Our target is a penicillinase repressor from Faecalibaculum: MKKFTKKESQVMDILWCEGKPLTAREISDRISEMSVYSVQQVLSRLLEGNIIQVAGITHNRNAIARQYEPSMQEADYLASIANSRETCRLFAQNFVDAGASLEELNELEARIRTRIRELKDQSS

Our starting binder is an antibody Fv: VH: QITLKESGPTLVKPTQTLTLTCTFSGFSKSEYVSGDSWIRQPPGKALEWLASILGSGSKYYNPSLKSRLTVTKDTSKNQVVLTMTNMDPVDTATYYCARAYNDYLEYWGQGTLVTVSS VL: DIQMTQSPSSLSTSVGDRVTITCRASQDIADNLAWYQQKPGKAPKLLIYDADSLQSGVASRFSGSGSGTDFTFTISSLQPEDVATYFCQQGYEPPLTFGQGTKLEIK

Backbone model:
Amino acid sequence: MKKFTKKESQVMDILWCEGKPLTAREISDRISEMSVYSVQQVLSRLLEGNIIQVAGITHNRNAIARQYEPSMQEADYLASIANSRETCRLFAQNFVDAGASLEELNELEARIRTRIRELKDQSS
Amino acid sequence: QITLKESGPTLVKPTQTLTLTCTFSGFSKSEYVSGDSWIRQPPGKALEWLASILGSGSKYYNPSLKSRLTVTKDTSKNQVVLTMTNMDPVDTATYYCARAYNDYLEYWGQGTLVTVSS
Amino acid sequence: DIQMTQSPSSLSTSVGDRVTITCRASQDIADNLAWYQQKPGKAPKLLIYDADSLQSGVASRFSGSGSGTDFTFTISSLQPEDVATYFCQQGYEPPLTFGQGTKLEIK
């Protein structure tokens, strides 16, 4: 999938961190460099791309406002854009060095050993 | 291939209503957009934004022209329509439709010259 | 309304030269600024969005910088095909507004 623009990233970071649906105005209030107009343009694009969804409607002042939430989780996005060999290698290193449990490391080791055997058999 | 094409009359008499249609083609499911806009350019002059309609249905109009403009969208036909009432010779311009990604206009039609004269 | 003041209005320079065009907004627009190229008889073409981000398929000799009210567009080494009029545009809030343009010519 296509990498987010700066404005799309700012909006998505707000939505991923908040943990509840937000209106365009609530998002704009959290991003000083974006007017409500700019936020609405970004939300319209993200909604059409199914990156976010309408979670509900609220009455705010004299108007009805849509509330938005992510359809795509941050991990899913990061996985979808991590297609360079170098990026994939860095994710694996970080997982091994800091994130992985012993059980996960044993599983990774087994998979690596199997793959090395396959490559040796193919090159013989 | 992504294209935008403006269609409508090229000659309009003063006081008449101008109706322009923008037809979009070649946009895939994986390419999403913020909305659609109409912009005009008088000969040798700066671009002037007229109206926008977002995917949400929200509409925005140039305040100086708001009483004369209506923008609508027909998603089943992949069309956006601009109506501008009470045309005057000063409205002679090339009229463009454009498709926005966020707050910038990524795709433009080739434009249609509309001449307003008796 | 946010007014966009662009300078210079015209510029004549040589192939290979560095070209600089400036755009000033009448109020803070953060980085909500785009630059367009327009050749005679053609629609504008988006070159730069978000003040400094290069549009896909646009040559790397084009760049933009700035935030707030003062913005700069640069062609690092002018090529013959860059003869055109260049516009800035603010997208911060309606009405969306454009600079008057800079007509770029080769000596």

The site centers on a target helix carrying Y37, Q40, Q41, S44 and R45, with K7 and the loop from E33 to S35 nearby. Target residues have no prefix, while H: and L: mark the binder's heavy and light chains, each numbered sequentially. Every complex here is a computed model, and every binding outcome is a prediction rather than a measurement. We compare each variant with the parent sequence, the best design so far.

H:S34 rests against Q41 and hydrogen-bonds to its backbone, while its own backbone bonds to S44. L:P94 lies against Y37. How does H:S34D/L:P94E change binding?

Result: It erodes predicted binding, and we drop both mutations. The model cannot place this variant reliably. Burying a negative charge at either contact may be costly, but we cannot separate the two.

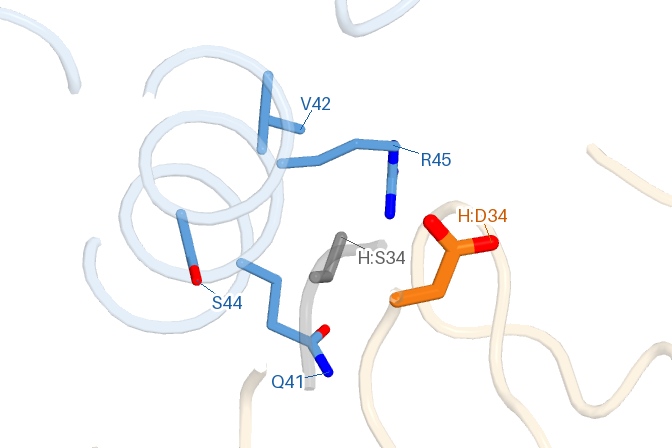
H:S34D is shown with the old side chain in gray, the new one in orange, and target residues Q41, V42, S44 and R45 in blue. Here and below, any dashes link polar atoms that lie close in one sampled model; the text follows the consensus of the predictions, so the two can differ.

H:D103 forms a salt bridge with K7, and L:N32 hydrogen-bonds to K7 and the backbone of E33. How does H:D103N/L:N32V look for binding?

Result: Poor; computed binding deteriorates, so the parent sequence stays. No trustworthy pose emerges. Valine's side chain cannot make hydrogen bonds, which may matter, though this pair does not tell us which mutation is responsible.

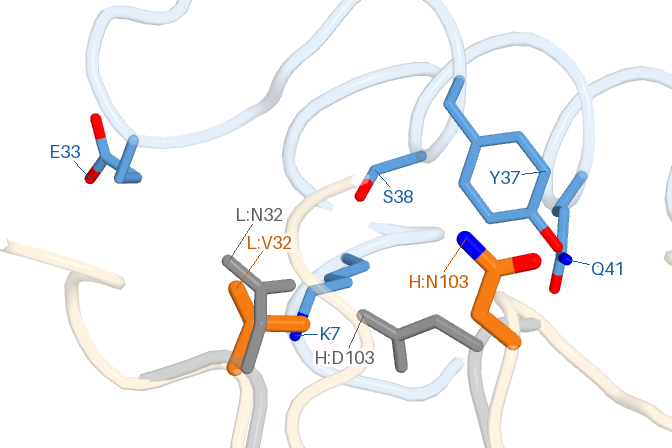
H:D103N/L:N32V is laid onto the parent's pose near target residues K7 and E33.

H:N102 hydrogen-bonds to T5 and touches V42. L:Y92 leans on S35, and its backbone bonds to S35 and S38. If the binder carried H:N102A/L:Y92L, would binding get stronger?

Result: No, it is predicted to stay about the same, and we keep neither mutation. The binder shifts: H:A102 only grazes the target, L:L92 retains just the backbone bond to S35, and H:Y32 and H:S34 lose contacts. New hydrogen bonds from H:S52 to Y37 and H:S58 to Q40 may compensate.

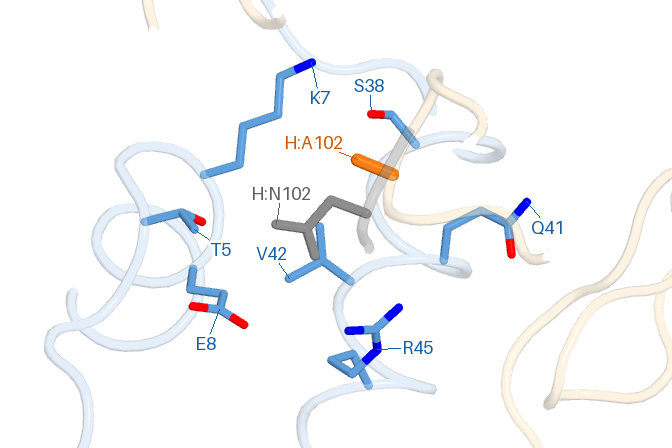
H:N102A appears with nearby target residues, including T5, Q41 and V42.

L:L96, in the third light-chain loop, sits against Y37. True or false: L:L96Y would boost affinity?

Result: False; predicted affinity stays level, and leucine remains. The tyrosine trades the Y37 contact for a hydrogen bond to Q41. Elsewhere, L:D50 gains packing against K7 and L:Y92 loses its backbone bond to S38, so gains and losses seem to balance.

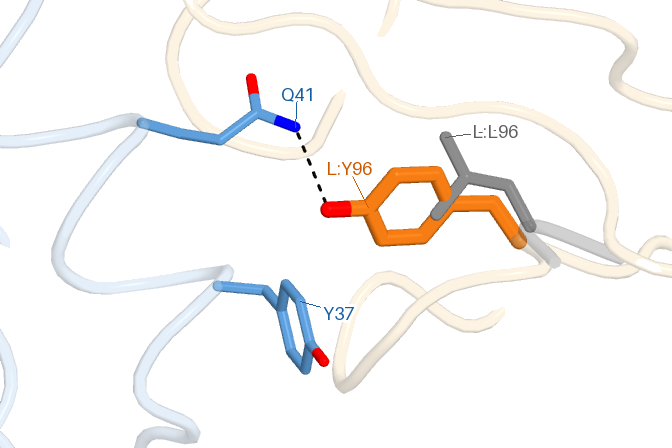
L:L96Y is shown beside target residues Y37 and Q41.

Recall that H:S34 holds Q41 and S44, while L:N32 links K7 and E33. Will H:S34D/L:N32R let the binder engage the target more strongly?

Result: No, less strongly in the prediction, and we discard the pair. There is no dependable structure to inspect, but arginine could be repelled by K7. Both variants containing H:S34D fare worse, which casts suspicion on that aspartate without isolating it.

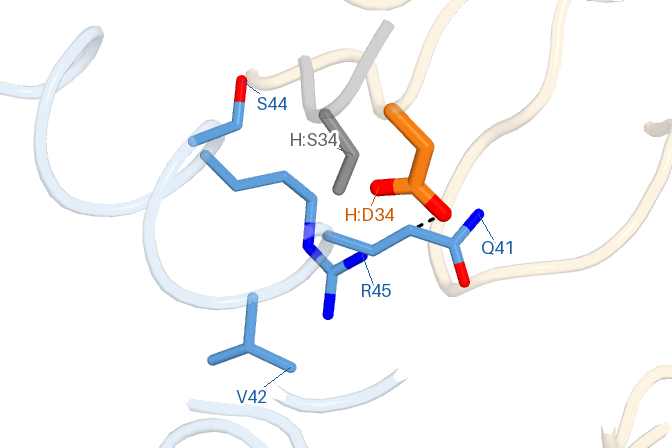
H:S34D is drawn with target residues Q41, V42, S44 and R45.

H:Y32 lies across R45 and G49, whereas H:S52 only brushes Y37. Briefly, what does H:Y32H/H:S52L do to binding?

Result: It erodes modelled binding, so the parent sequence stands. The pose is too uncertain to give new contacts. Histidine may cover the helix less well, leucine may crowd Y37, or both.

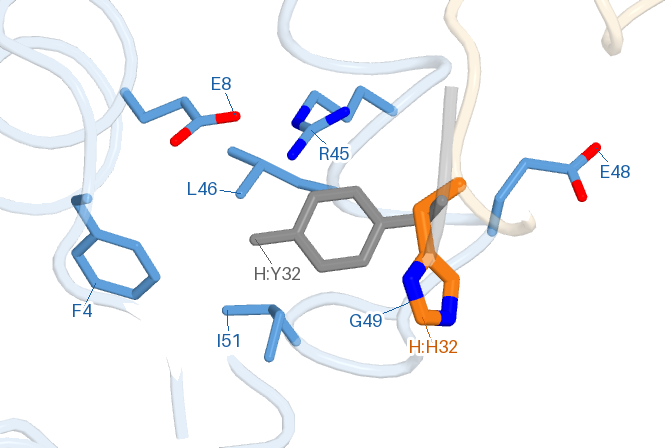
H:Y32H appears among target residues including R45, E48 and G49.

L:P94 sets its compact ring against Y37. How does L:P94W alone look for binding?

Result: Poor; predicted binding deteriorates, and we keep proline. The model settles on no convincing arrangement. Since the variant with glutamate here also fares worse, proline's small size or its restraint on the loop may be what suits this spot.

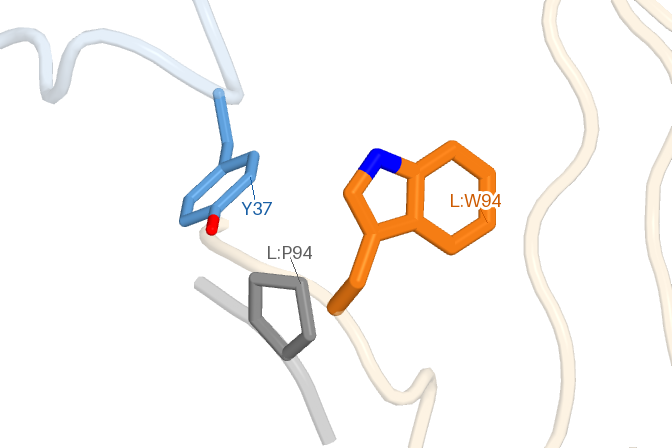
L:P94W is shown next to target residue Y37.

Return to H:N102, in the third heavy-chain loop, touching T5 and V42. If the binder carried H:N102D, would binding get stronger?

Result: Yes, it is predicted to strengthen, and H:N102D enters the parent sequence. The aspartate exchanges those contacts for a salt bridge with R45. H:S34 also gains a hydrogen bond to R45 while losing its bond to the Q41 backbone. In this setting, better engagement of the positively charged R45 probably explains the gain.

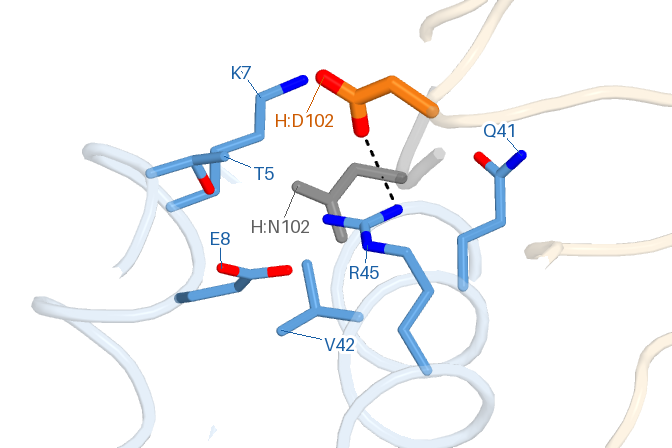
H:N102D is drawn with target residues including T5, V42 and R45.

H:D102 now pairs with R45. True or false: H:D102A would boost affinity?

Result: False; computed affinity goes down, so aspartate stays. Alanine makes a backbone bond to Q41, but the salt bridge disappears, as does the bond from H:S34 to R45. Other contacts rearrange, and gains such as H:S52 meeting Y37 apparently fail to cover the loss.

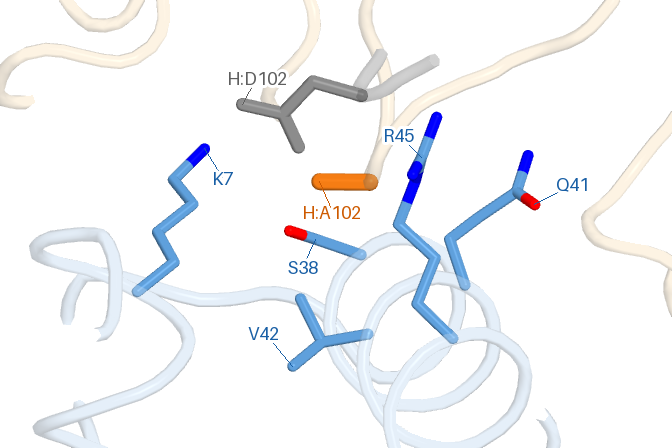
H:D102A appears near target residues Q41, V42 and R45.

H:S58, in the second heavy-chain loop, scarcely reaches Q40. Will H:S58P let the binder engage the target more strongly?

Result: Yes, more strongly according to the model, and we carry H:S58P forward. Proline nestles against Q40, and H:S34 gains a backbone bond to S44. The ring likely adds useful contact surface and may also steady the loop.

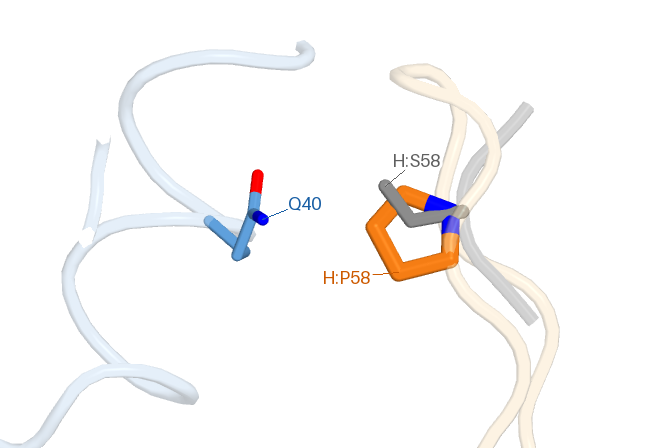
H:S58P is shown beside target residue Q40.

In this parent sequence, H:D103 presses against K7, forms salt bridges with K7 and R45, and bonds to Q41 through its backbone. How does H:D103S change binding?

Result: It leaves predicted binding about as is, and we retain aspartate. Serine keeps only the Q41 bond, while a backbone bond to R45 passes from H:D102 to H:Y101. These salt bridges seem to bring little net benefit, perhaps because charges give up favorable contacts with water in order to pair.

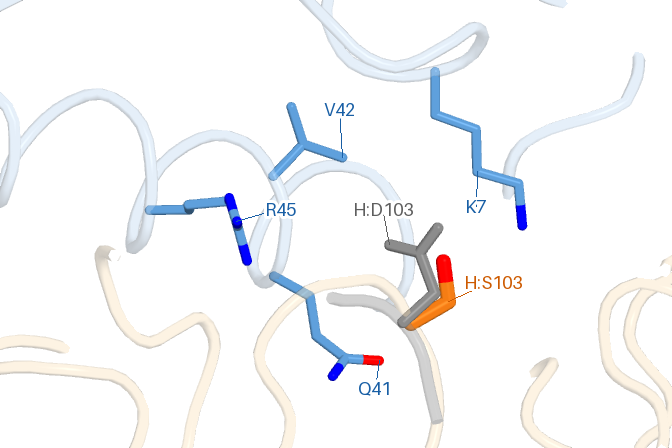
H:D103S is drawn with target residues K7, Q41, V42 and R45.

L:Y92 rests on S35 and bonds to it through the backbone. How does L:Y92F look for binding?

Result: Unremarkable, with computed binding essentially unchanged, so tyrosine stays. Phenylalanine touches M34 and S35 and makes backbone bonds to S35 and S38. Together with the earlier leucine variant, this suggests that the backbone matters more here than the exact side chain.

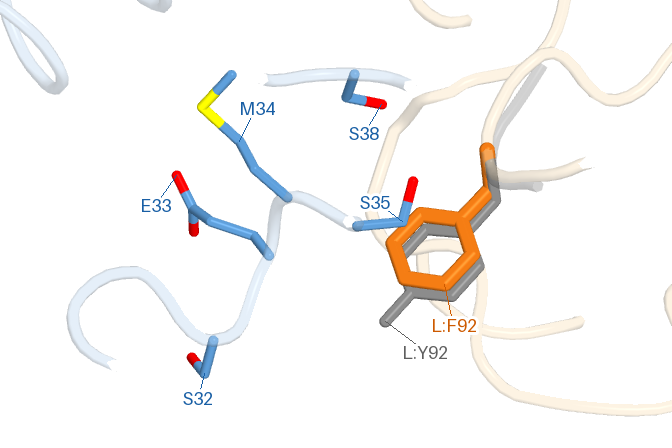
L:Y92F appears with target residues including M34, S35 and S38.

H:Y32 now covers R45, E48 and G49. If the binder carried H:Y32R, would binding get stronger?

Result: No, it is expected to weaken instead, and we leave the mutation behind. Arginine still touches R45 and G49 and adds a salt bridge with E8, but loses E48. Meanwhile, R45 loses its bond to the H:D102 backbone and its bridge to H:D103. H:D103S tolerates those last two losses, so the likelier cause is replacing a broad aromatic ring with a positive charge beside R45.

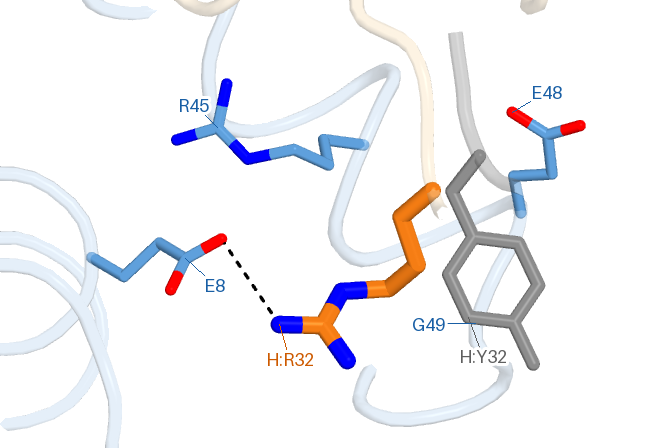
H:Y32R is shown with target residues E8, R45, E48 and G49.

H:Y101 makes only glancing contact with R45, and H:D102 now holds R45 through a backbone bond, without its earlier salt bridge. True or false: H:Y101L/H:D102N would boost affinity?

Result: True, predicted affinity goes up, and we adopt both mutations. Leucine likewise just skims R45, asparagine keeps the backbone bond, and H:G55 loses its backbone bond to S44. These contacts do not explain the improvement, and we cannot credit either mutation alone.

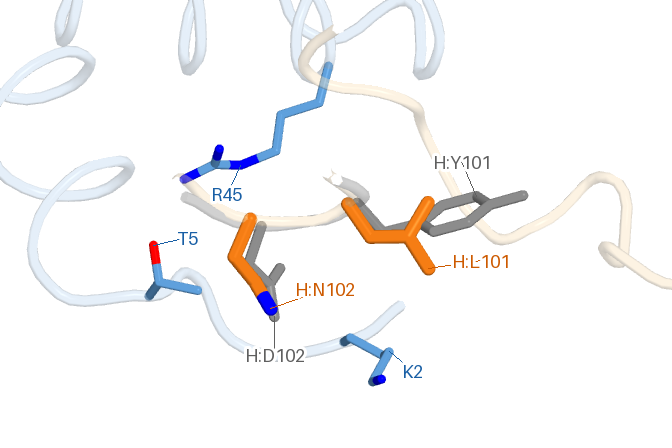
H:Y101L/H:D102N is drawn with target residues K2, T5 and R45.

That variant is our best design overall: VH: QITLKESGPTLVKPTQTLTLTCTFSGFSKSEYVSGDSWIRQPPGKALEWLASILGSGPKYYNPSLKSRLTVTKDTSKNQVVLTMTNMDPVDTATYYCARALNDYLEYWGQGTLVTVSS VL: DIQMTQSPSSLSTSVGDRVTITCRASQDIADNLAWYQQKPGKAPKLLIYDADSLQSGVASRFSGSGSGTDFTFTISSLQPEDVATYFCQQGYEPPLTFGQGTKLEIK

Because H:N102 is restored, it differs from the start only by H:S58P/H:Y101L. Its predicted binding is far better than the starting design's, with moderate confidence in the modelled interface.

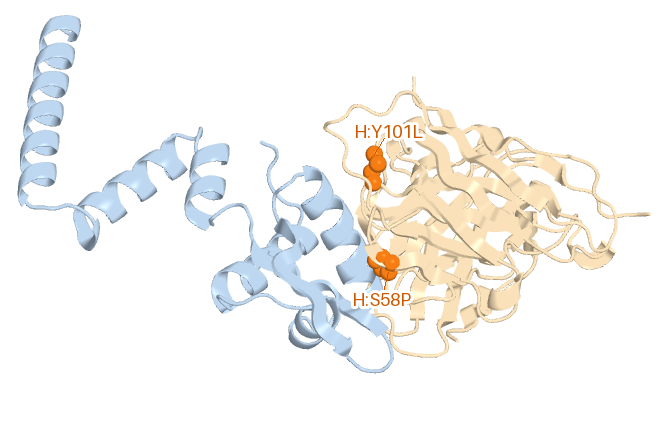
The whole final complex shows the target in pale blue, the binder in pale orange, and the side chains that differ from the start as orange spheres.

So what does this target want from a binder? Along the helix, the predictions favor a close fit: tyrosine at H:32 over R45, E48 and G49, a small polar serine at H:34 among Q41, S44 and R45, and proline at H:58 against Q40. Around Y37 they favor proline at L:94, accompanied in the best design by the hydrophobic side chains of H:L54, H:Y60 and L:L96.

Near R45, they favor leucine at H:101 together with asparagine at H:102, although aspartate helps in a setting where it forms a salt bridge. K7 meets polar and acidic partners in L:N32, L:D50 and H:D103, yet the charge at H:103 appears dispensable, as does the hydroxyl at L:92.

The predictions argue against arginine at H:32, tryptophan at L:94, and alanine in place of a salt-bridging aspartate at H:102. Less certainly, because the evidence comes from paired mutations, they also discourage acids at H:34 or L:94 and the replacement of L:N32.